Designing a minibinder against a hydrophobin

The target is a hydrophobin from Terfezia boudieri ATCC MYA-4762.

Target sequence: MQLLTLAALTLSLFTTLTIADLTHQPTCHTTVYTCKGNIKCCTMPLQTGGTADVAAYCSPLNMTEQGCGVLNPICCRYDAEEALTPRGFTYLGCSNPGITHL

Starting minibinder sequence: PFNFYILGFNAGGGHWTIFIYMDNPERATPEDEIRALEAALRIVERLQEEEGEDEDDEEAFNAAKAILEELIAEVRRQQ

All structures and binding effects described here, however reasonable they look, are computed predictions and have not been measured.

The starting design is the first template, the design to which edits are applied and against which a mutant is judged. With glutamate in place of Ala11 on the binder's first strand and serine in place of Leu47 on its first helix, the mutant scores far below it. The original residues only graze target Lys36 and Thr34, respectively, yet the mutant has no reliable docked position. Two polar replacements may disturb the binder's own core, though their effects cannot be separated.

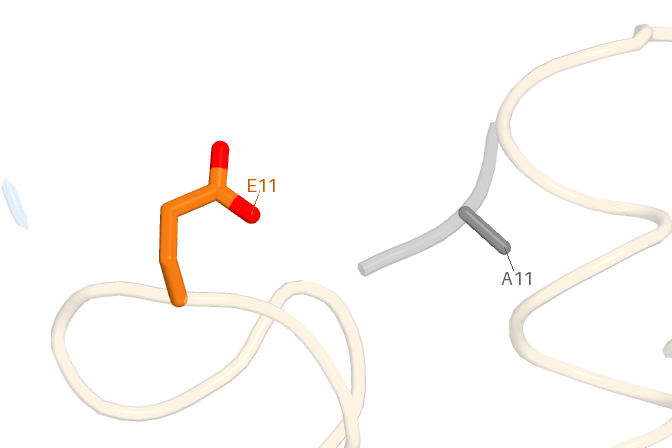
Glutamate in place of Ala11, laid onto the earlier pose, with the old side chain gray, the new one orange and no target residue (blue in close-ups) near enough to draw. Each close-up shows one of several predicted models, with close polar atoms joined by dashes; the text counts only contacts that most of the models share.

Tyrosine in place of Phe19, on the binder's second strand, scores above the template. Both residues make a backbone hydrogen bond with target Tyr33 and lie against Tyr33 and Met63. Tyrosine also contacts target Thr64 and Glu65 and hydrogen bonds to their backbone, while the pose shifts and binder Ile20 leaves target Val32. The added hydroxyl probably helps by giving the ring a polar anchor in the target's loop. This mutant becomes the template.

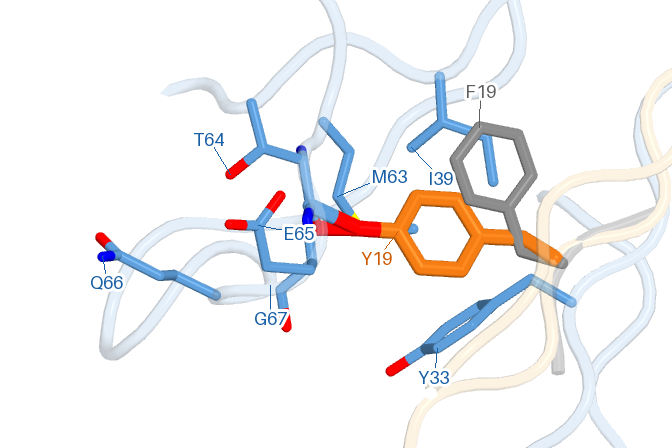
Tyrosine in place of Phe19, with target Tyr33, Ile39 and Met63 through Gly67.

A mutant with valine in place of Ala39, on the first helix, scores level with the template. The larger side chain keeps the contact with target Leu102 and adds Val32 and Thr100, but binder Tyr21 loses its packing against target Tyr33. More contact at one site need not improve the whole, and alanine stays.

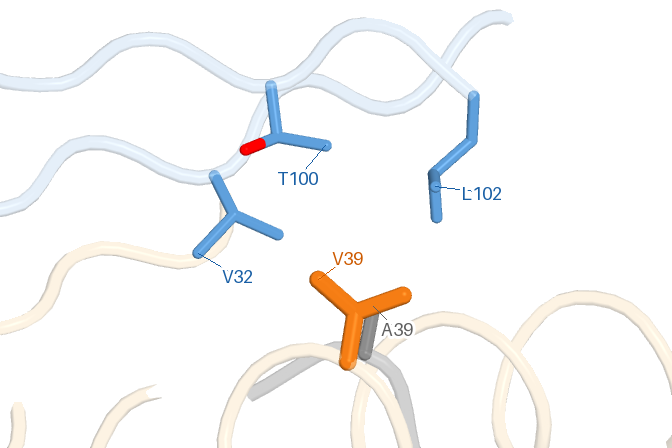
Valine in place of Ala39, with target Val32, Thr100 and Leu102.

Arginine in place of both strand residue Tyr19 and helix residue Ala36 puts the score far below the template's. No dependable complex is predicted. The first edit removes the ring that lies against target Tyr33 and Met63, and the second puts a long, charged chain where alanine just brushes target Thr30, Val32 and Leu102. Either could be responsible.

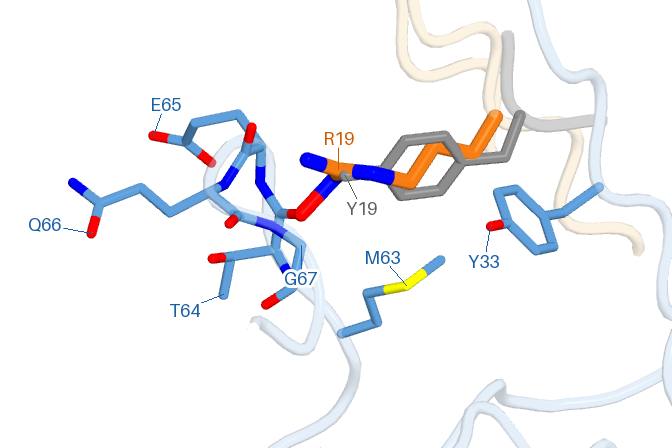
Arginine in place of Tyr19, with target Tyr33 and Met63 through Gly67.

With threonine in place of Pro25, in a binder loop, the mutant scores below the template. Proline skims target Cys28, whereas threonine rests against target Gln25 in a shifted pose. Binder Ile20 and Tyr21 gain contacts, but Tyr21 leaves target Gln66, and binder Asp23 loses one hydrogen bond to the backbone of target His29. Proline's rigidity may help hold this loop in position.

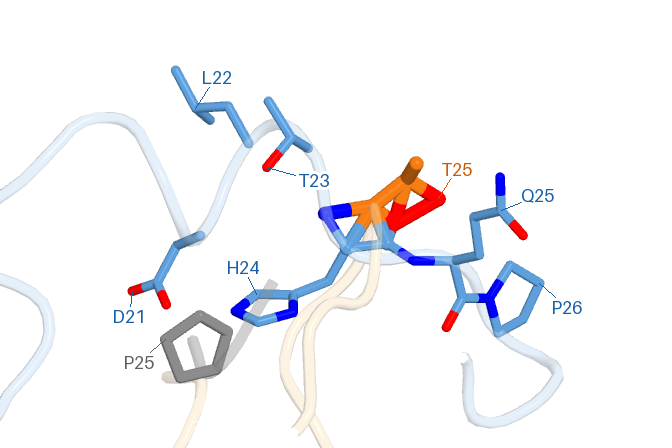
Threonine in place of Pro25, with the old binder laid onto the new pose and target Asp21 through Pro26.

Tyrosine in place of loop residue Glu26, together with leucine in place of helix residue Arg35, leaves the score about even. Position 26 has no lasting target contact in either form, and position 35 stays at the fringe of target Leu102. Elsewhere, binder Ile20 regains target Val32, while binder Tyr21 loses target Glu65, Gln66 and Gly67. Neither edit is kept.

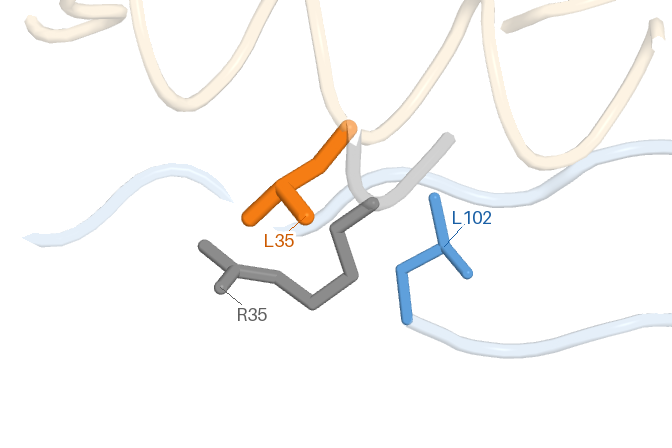
Leucine in place of Arg35, with target Leu102.

Leucine in place of Tyr21, on the second strand, lifts the score above the template's. It preserves the backbone hydrogen bond with target Thr31 and the packing against Tyr33 and Glu65, but gives up Gln66 and Gly67. Along the same strand, binder Ile18 takes over from Trp16 in contacting target Thr34. A compact hydrophobic side chain may let the paired strands settle together more easily. The template now carries Tyr19 and Leu21.

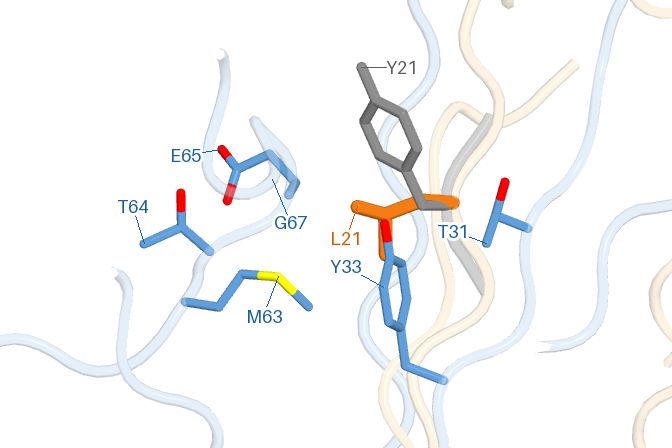
Leucine in place of Tyr21, with the old binder laid onto the new pose and target Thr31, Tyr33, Met63, Thr64, Glu65 and Gly67.

The mutant with glutamate in place of Ile6, on the first strand, scores below this template. Isoleucine has no persistent target contact here, and glutamate only grazes target Met63. The pose moves, bringing binder Phe4 against target Met63, Gln66 and Gly67 and taking binder Ile18 off target Thr34. A charge may be poorly suited to this partly hydrophobic neighborhood.

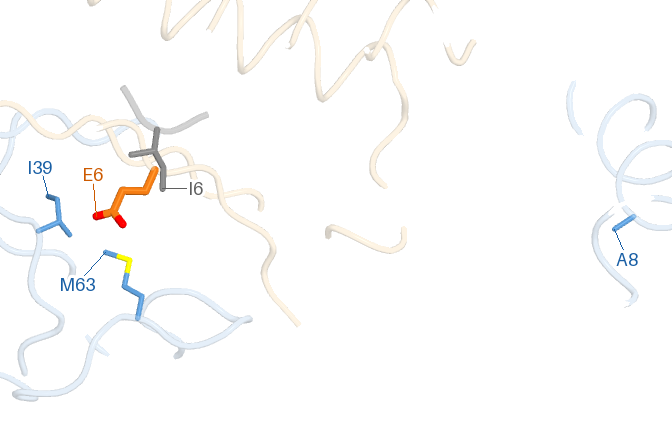
Glutamate in place of Ile6, with target Ala8, Ile39 and Met63.

Phenylalanine in place of Gly14, on the second strand, scores far below the template. The ring lies against target Lys36, which glycine scarcely reaches, and binder Leu47 gains contact with target Thr34. However, the backbone of binder Gly12 loses its hydrogen bond to Lys36. Glycine can adopt backbone angles that other residues resist, so the adjoining turn may depend on it.

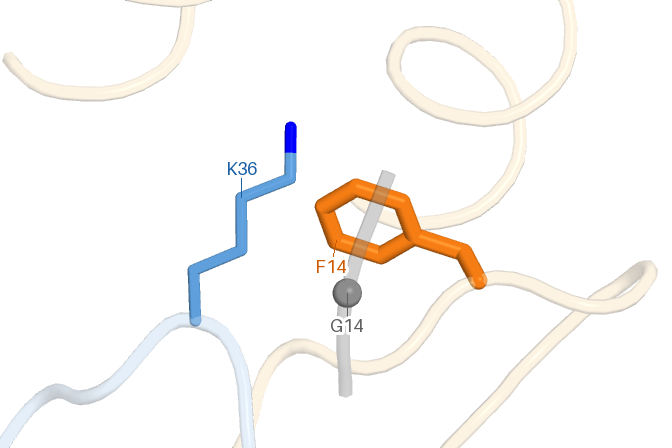
Phenylalanine in place of Gly14, with the old binder laid onto the new pose and target Lys36.

Combining phenylalanine in place of Leu21 with valine in place of helix residue Ile43 gives a score below the template's. The ring keeps leucine's contacts and adds target Met63 and Gly67, while the shorter valine loses isoleucine's close fit against target Val32. The cost could come from renewed bulk at position 21, looser packing at position 43, or both.

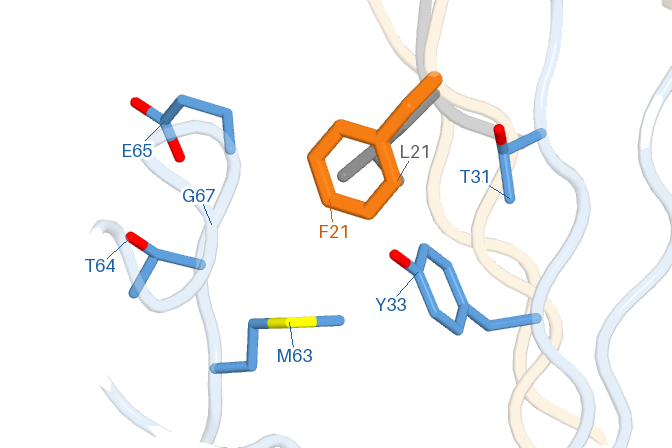
Phenylalanine in place of Leu21, with target Thr31, Tyr33, Met63, Thr64, Glu65 and Gly67.

Lysine in place of Pro1 scores much the same as the template. Neither residue holds a contact with the target, so this end of the binder appears to have little influence. Proline is retained.

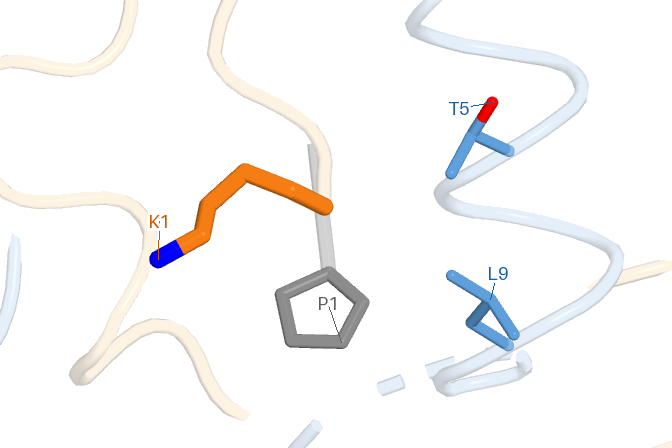
Lysine in place of Pro1, with the old binder laid onto the new pose and target Thr5 and Leu9.

When proline is put in place of Glu51, on the first helix, the score falls below the template's. Glutamate forms a salt bridge with target Lys36, and proline makes no stable target contact. Proline also lacks the amide hydrogen needed for helical hydrogen bonding, so the loss may reflect a distorted helix as much as a missing charge.

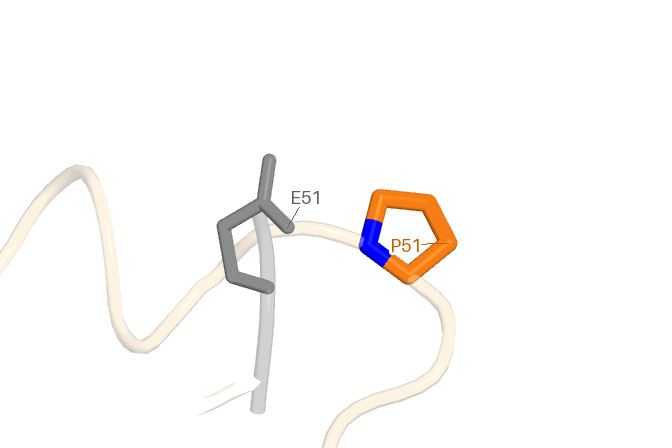
Proline in place of Glu51, with the old binder laid onto the new pose and no target residue near enough to draw.

Two loop edits, asparagine in place of Phe4 and alanine in place of Gly52, together score above the template. Asparagine keeps the contact with target Glu65 and adds a hydrogen bond to its backbone, while position 52 remains away from the target. Binder Tyr19 and Arg35 gain hydrogen bonds to the backbone of target Met63 and Cys28, respectively, and binder Ile43 reaches target Thr100. The salt bridge from binder Glu51 disappears, suggesting that it is dispensable. Asparagine offers the more direct explanation, but alanine may contribute by stiffening its loop. Both edits pass into the template.

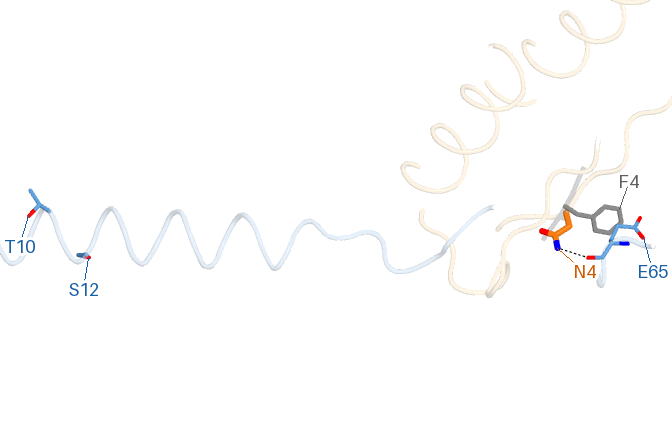
Asparagine in place of Phe4, with target Thr10, Ser12 and Glu65.

Histidine in place of Ile43 scores below the new template. It keeps the contacts with target Val32 and Thr100, adds Thr34 and hydrogen bonds to Thr100. Binder Met22 gains target Thr30, but binder Arg35 loses its bond to target Cys28. A polar ring probably fits this patch of valine and threonines less well than isoleucine does, despite the added hydrogen bond.

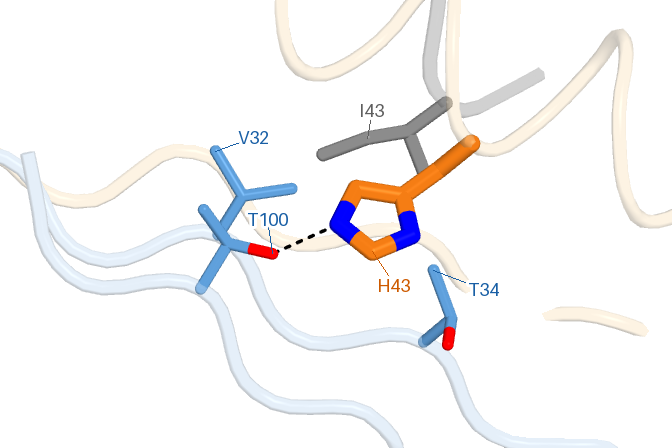
Histidine in place of Ile43, with target Val32, Thr34 and Thr100.

Phenylalanine in place of Tyr19 and tyrosine in place of Leu21 restore two starting residues, and the mutant scores far below the template. The backbone pairing survives, but position 19 loses target Ile39 and its hydrogen bond to Met63, lying against Glu65 and Gly67 instead. Position 21 loses Glu65, and binder Arg35 releases target Cys28. A hydrogen bond from binder Arg27 to target Gln25 and the returning Glu51 salt bridge do not compensate. The result agrees with the separate gains from Tyr19 and Leu21.

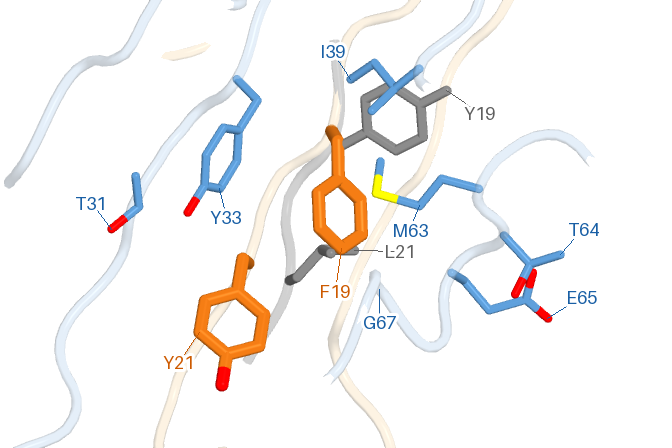
Phenylalanine in place of Tyr19 and tyrosine in place of Leu21, with target Thr31, Tyr33, Ile39, Met63, Thr64, Glu65 and Gly67.

With leucine in place of Ile20, on the second strand, the design scores below the template. Leucine sits against target Val32, which isoleucine only brushes. However, binder Tyr19 switches its hydrogen bond from target Met63 to Ile39, binder Arg35 loses its bond to target Cys28, and binder Leu47 leaves target Thr34. Isoleucine branches next to the backbone, a shape that favors strands, and may better support its neighbors' positions.

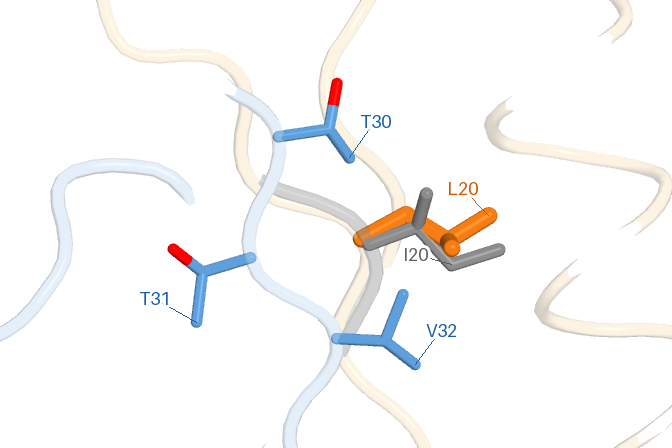
Leucine in place of Ile20, with target Thr30, Thr31 and Val32.

Tyrosine in place of Ala28, in a binder loop, also scores below the template. Alanine lightly touches target Cys28, whereas tyrosine presses against it and hydrogen bonds to target Thr30 and the backbone of His29. Binder Tyr19 and Met22 gain contacts too, and only the bond from binder Arg35 to target Cys28 is lost. The contacts alone do not clearly explain the decline.

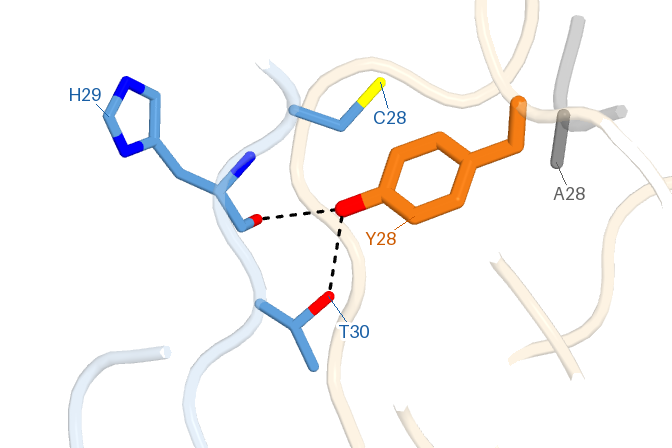
Tyrosine in place of Ala28, with target Cys28, His29 and Thr30.

A mutant with lysine in place of Asn4 scores below the template. Lysine still lies against target Glu65, but it loses the hydrogen bond to that residue's backbone and forms no salt bridge. New contacts from binder Tyr19 to target Ile39 and from Leu21 to target Met63 do not make up the difference. A short amide seems to serve here better than a complementary charge.

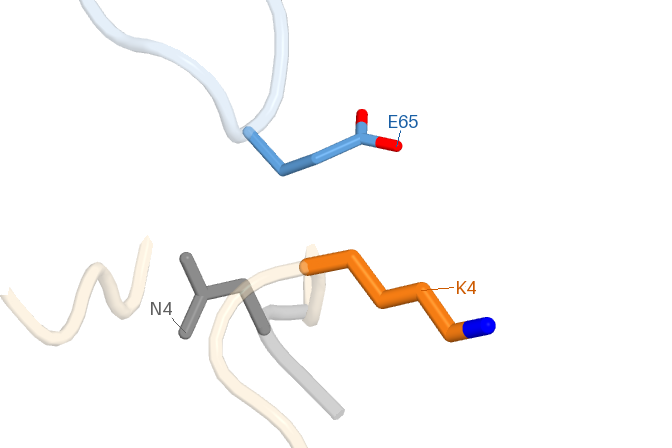
Lysine in place of Asn4, with target Glu65.

Threonine in place of Ile18, on the second strand, drops the score far below the template's. Isoleucine fits against target Thr34, while threonine only skirts Val32, Tyr33 and Thr34, although binder Met22 gains target Thr30. Both side chains suit a strand, so the likely cost is the loss of hydrophobic bulk at the center of the interface.

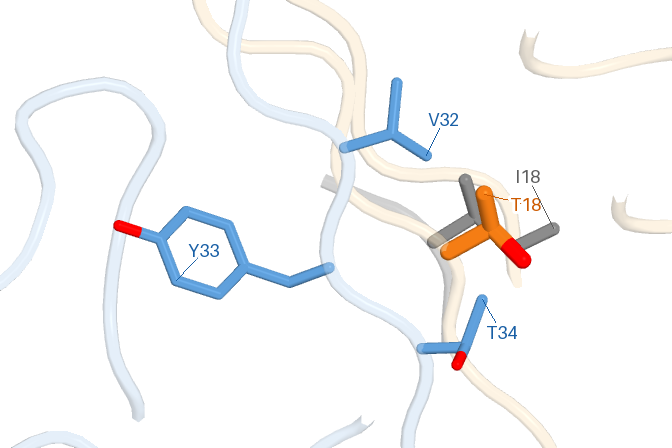
Threonine in place of Ile18, with target Val32, Tyr33 and Thr34.

The best design is therefore the template carrying Asn4, Tyr19, Leu21 and Ala52. It scores far above the starting design, and its interface is predicted with confidence.

Final minibinder sequence: PFNNYILGFNAGGGHWTIYILMDNPERATPEDEIRALEAALRIVERLQEEEAEDEDDEEAFNAAKAILEELIAEVRRQQ

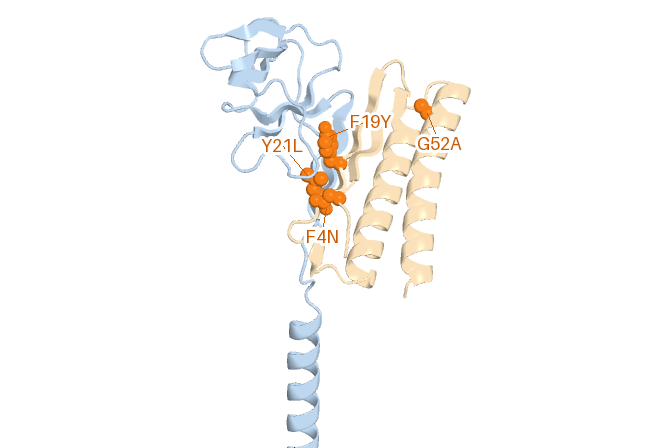
The final complex, with the target pale blue, the binder pale orange and the side chains that differ from the start shown as orange spheres.

For this target, the predictions favor a binder that extends the target's sheet. Binder residues 15, 17, 19, 21 and 23 pair through their backbones with target Gly37, Cys35, Tyr33, Thr31 and His29. On one face of this strand, the preferred side chains are tyrosine at 19, which both covers target Tyr33 and hydrogen bonds to the Met63 loop, and a compact leucine at 21. Asparagine at 4 adds a bond to the backbone of target Glu65. On the other face, isoleucine is favored at 18 and 20, while Ile43 and Leu47 from the helix supply hydrophobic cover for target Val32, Thr34 and Thr100.

The predictions argue against polar replacements at binder positions 6, 18 and 43, large rings at 14, 21 and 28, proline at 51 and the loss of proline at 25. They reward edits that preserve the strand pairing and its close packing, and extra contacts often fail to help when established ones are displaced.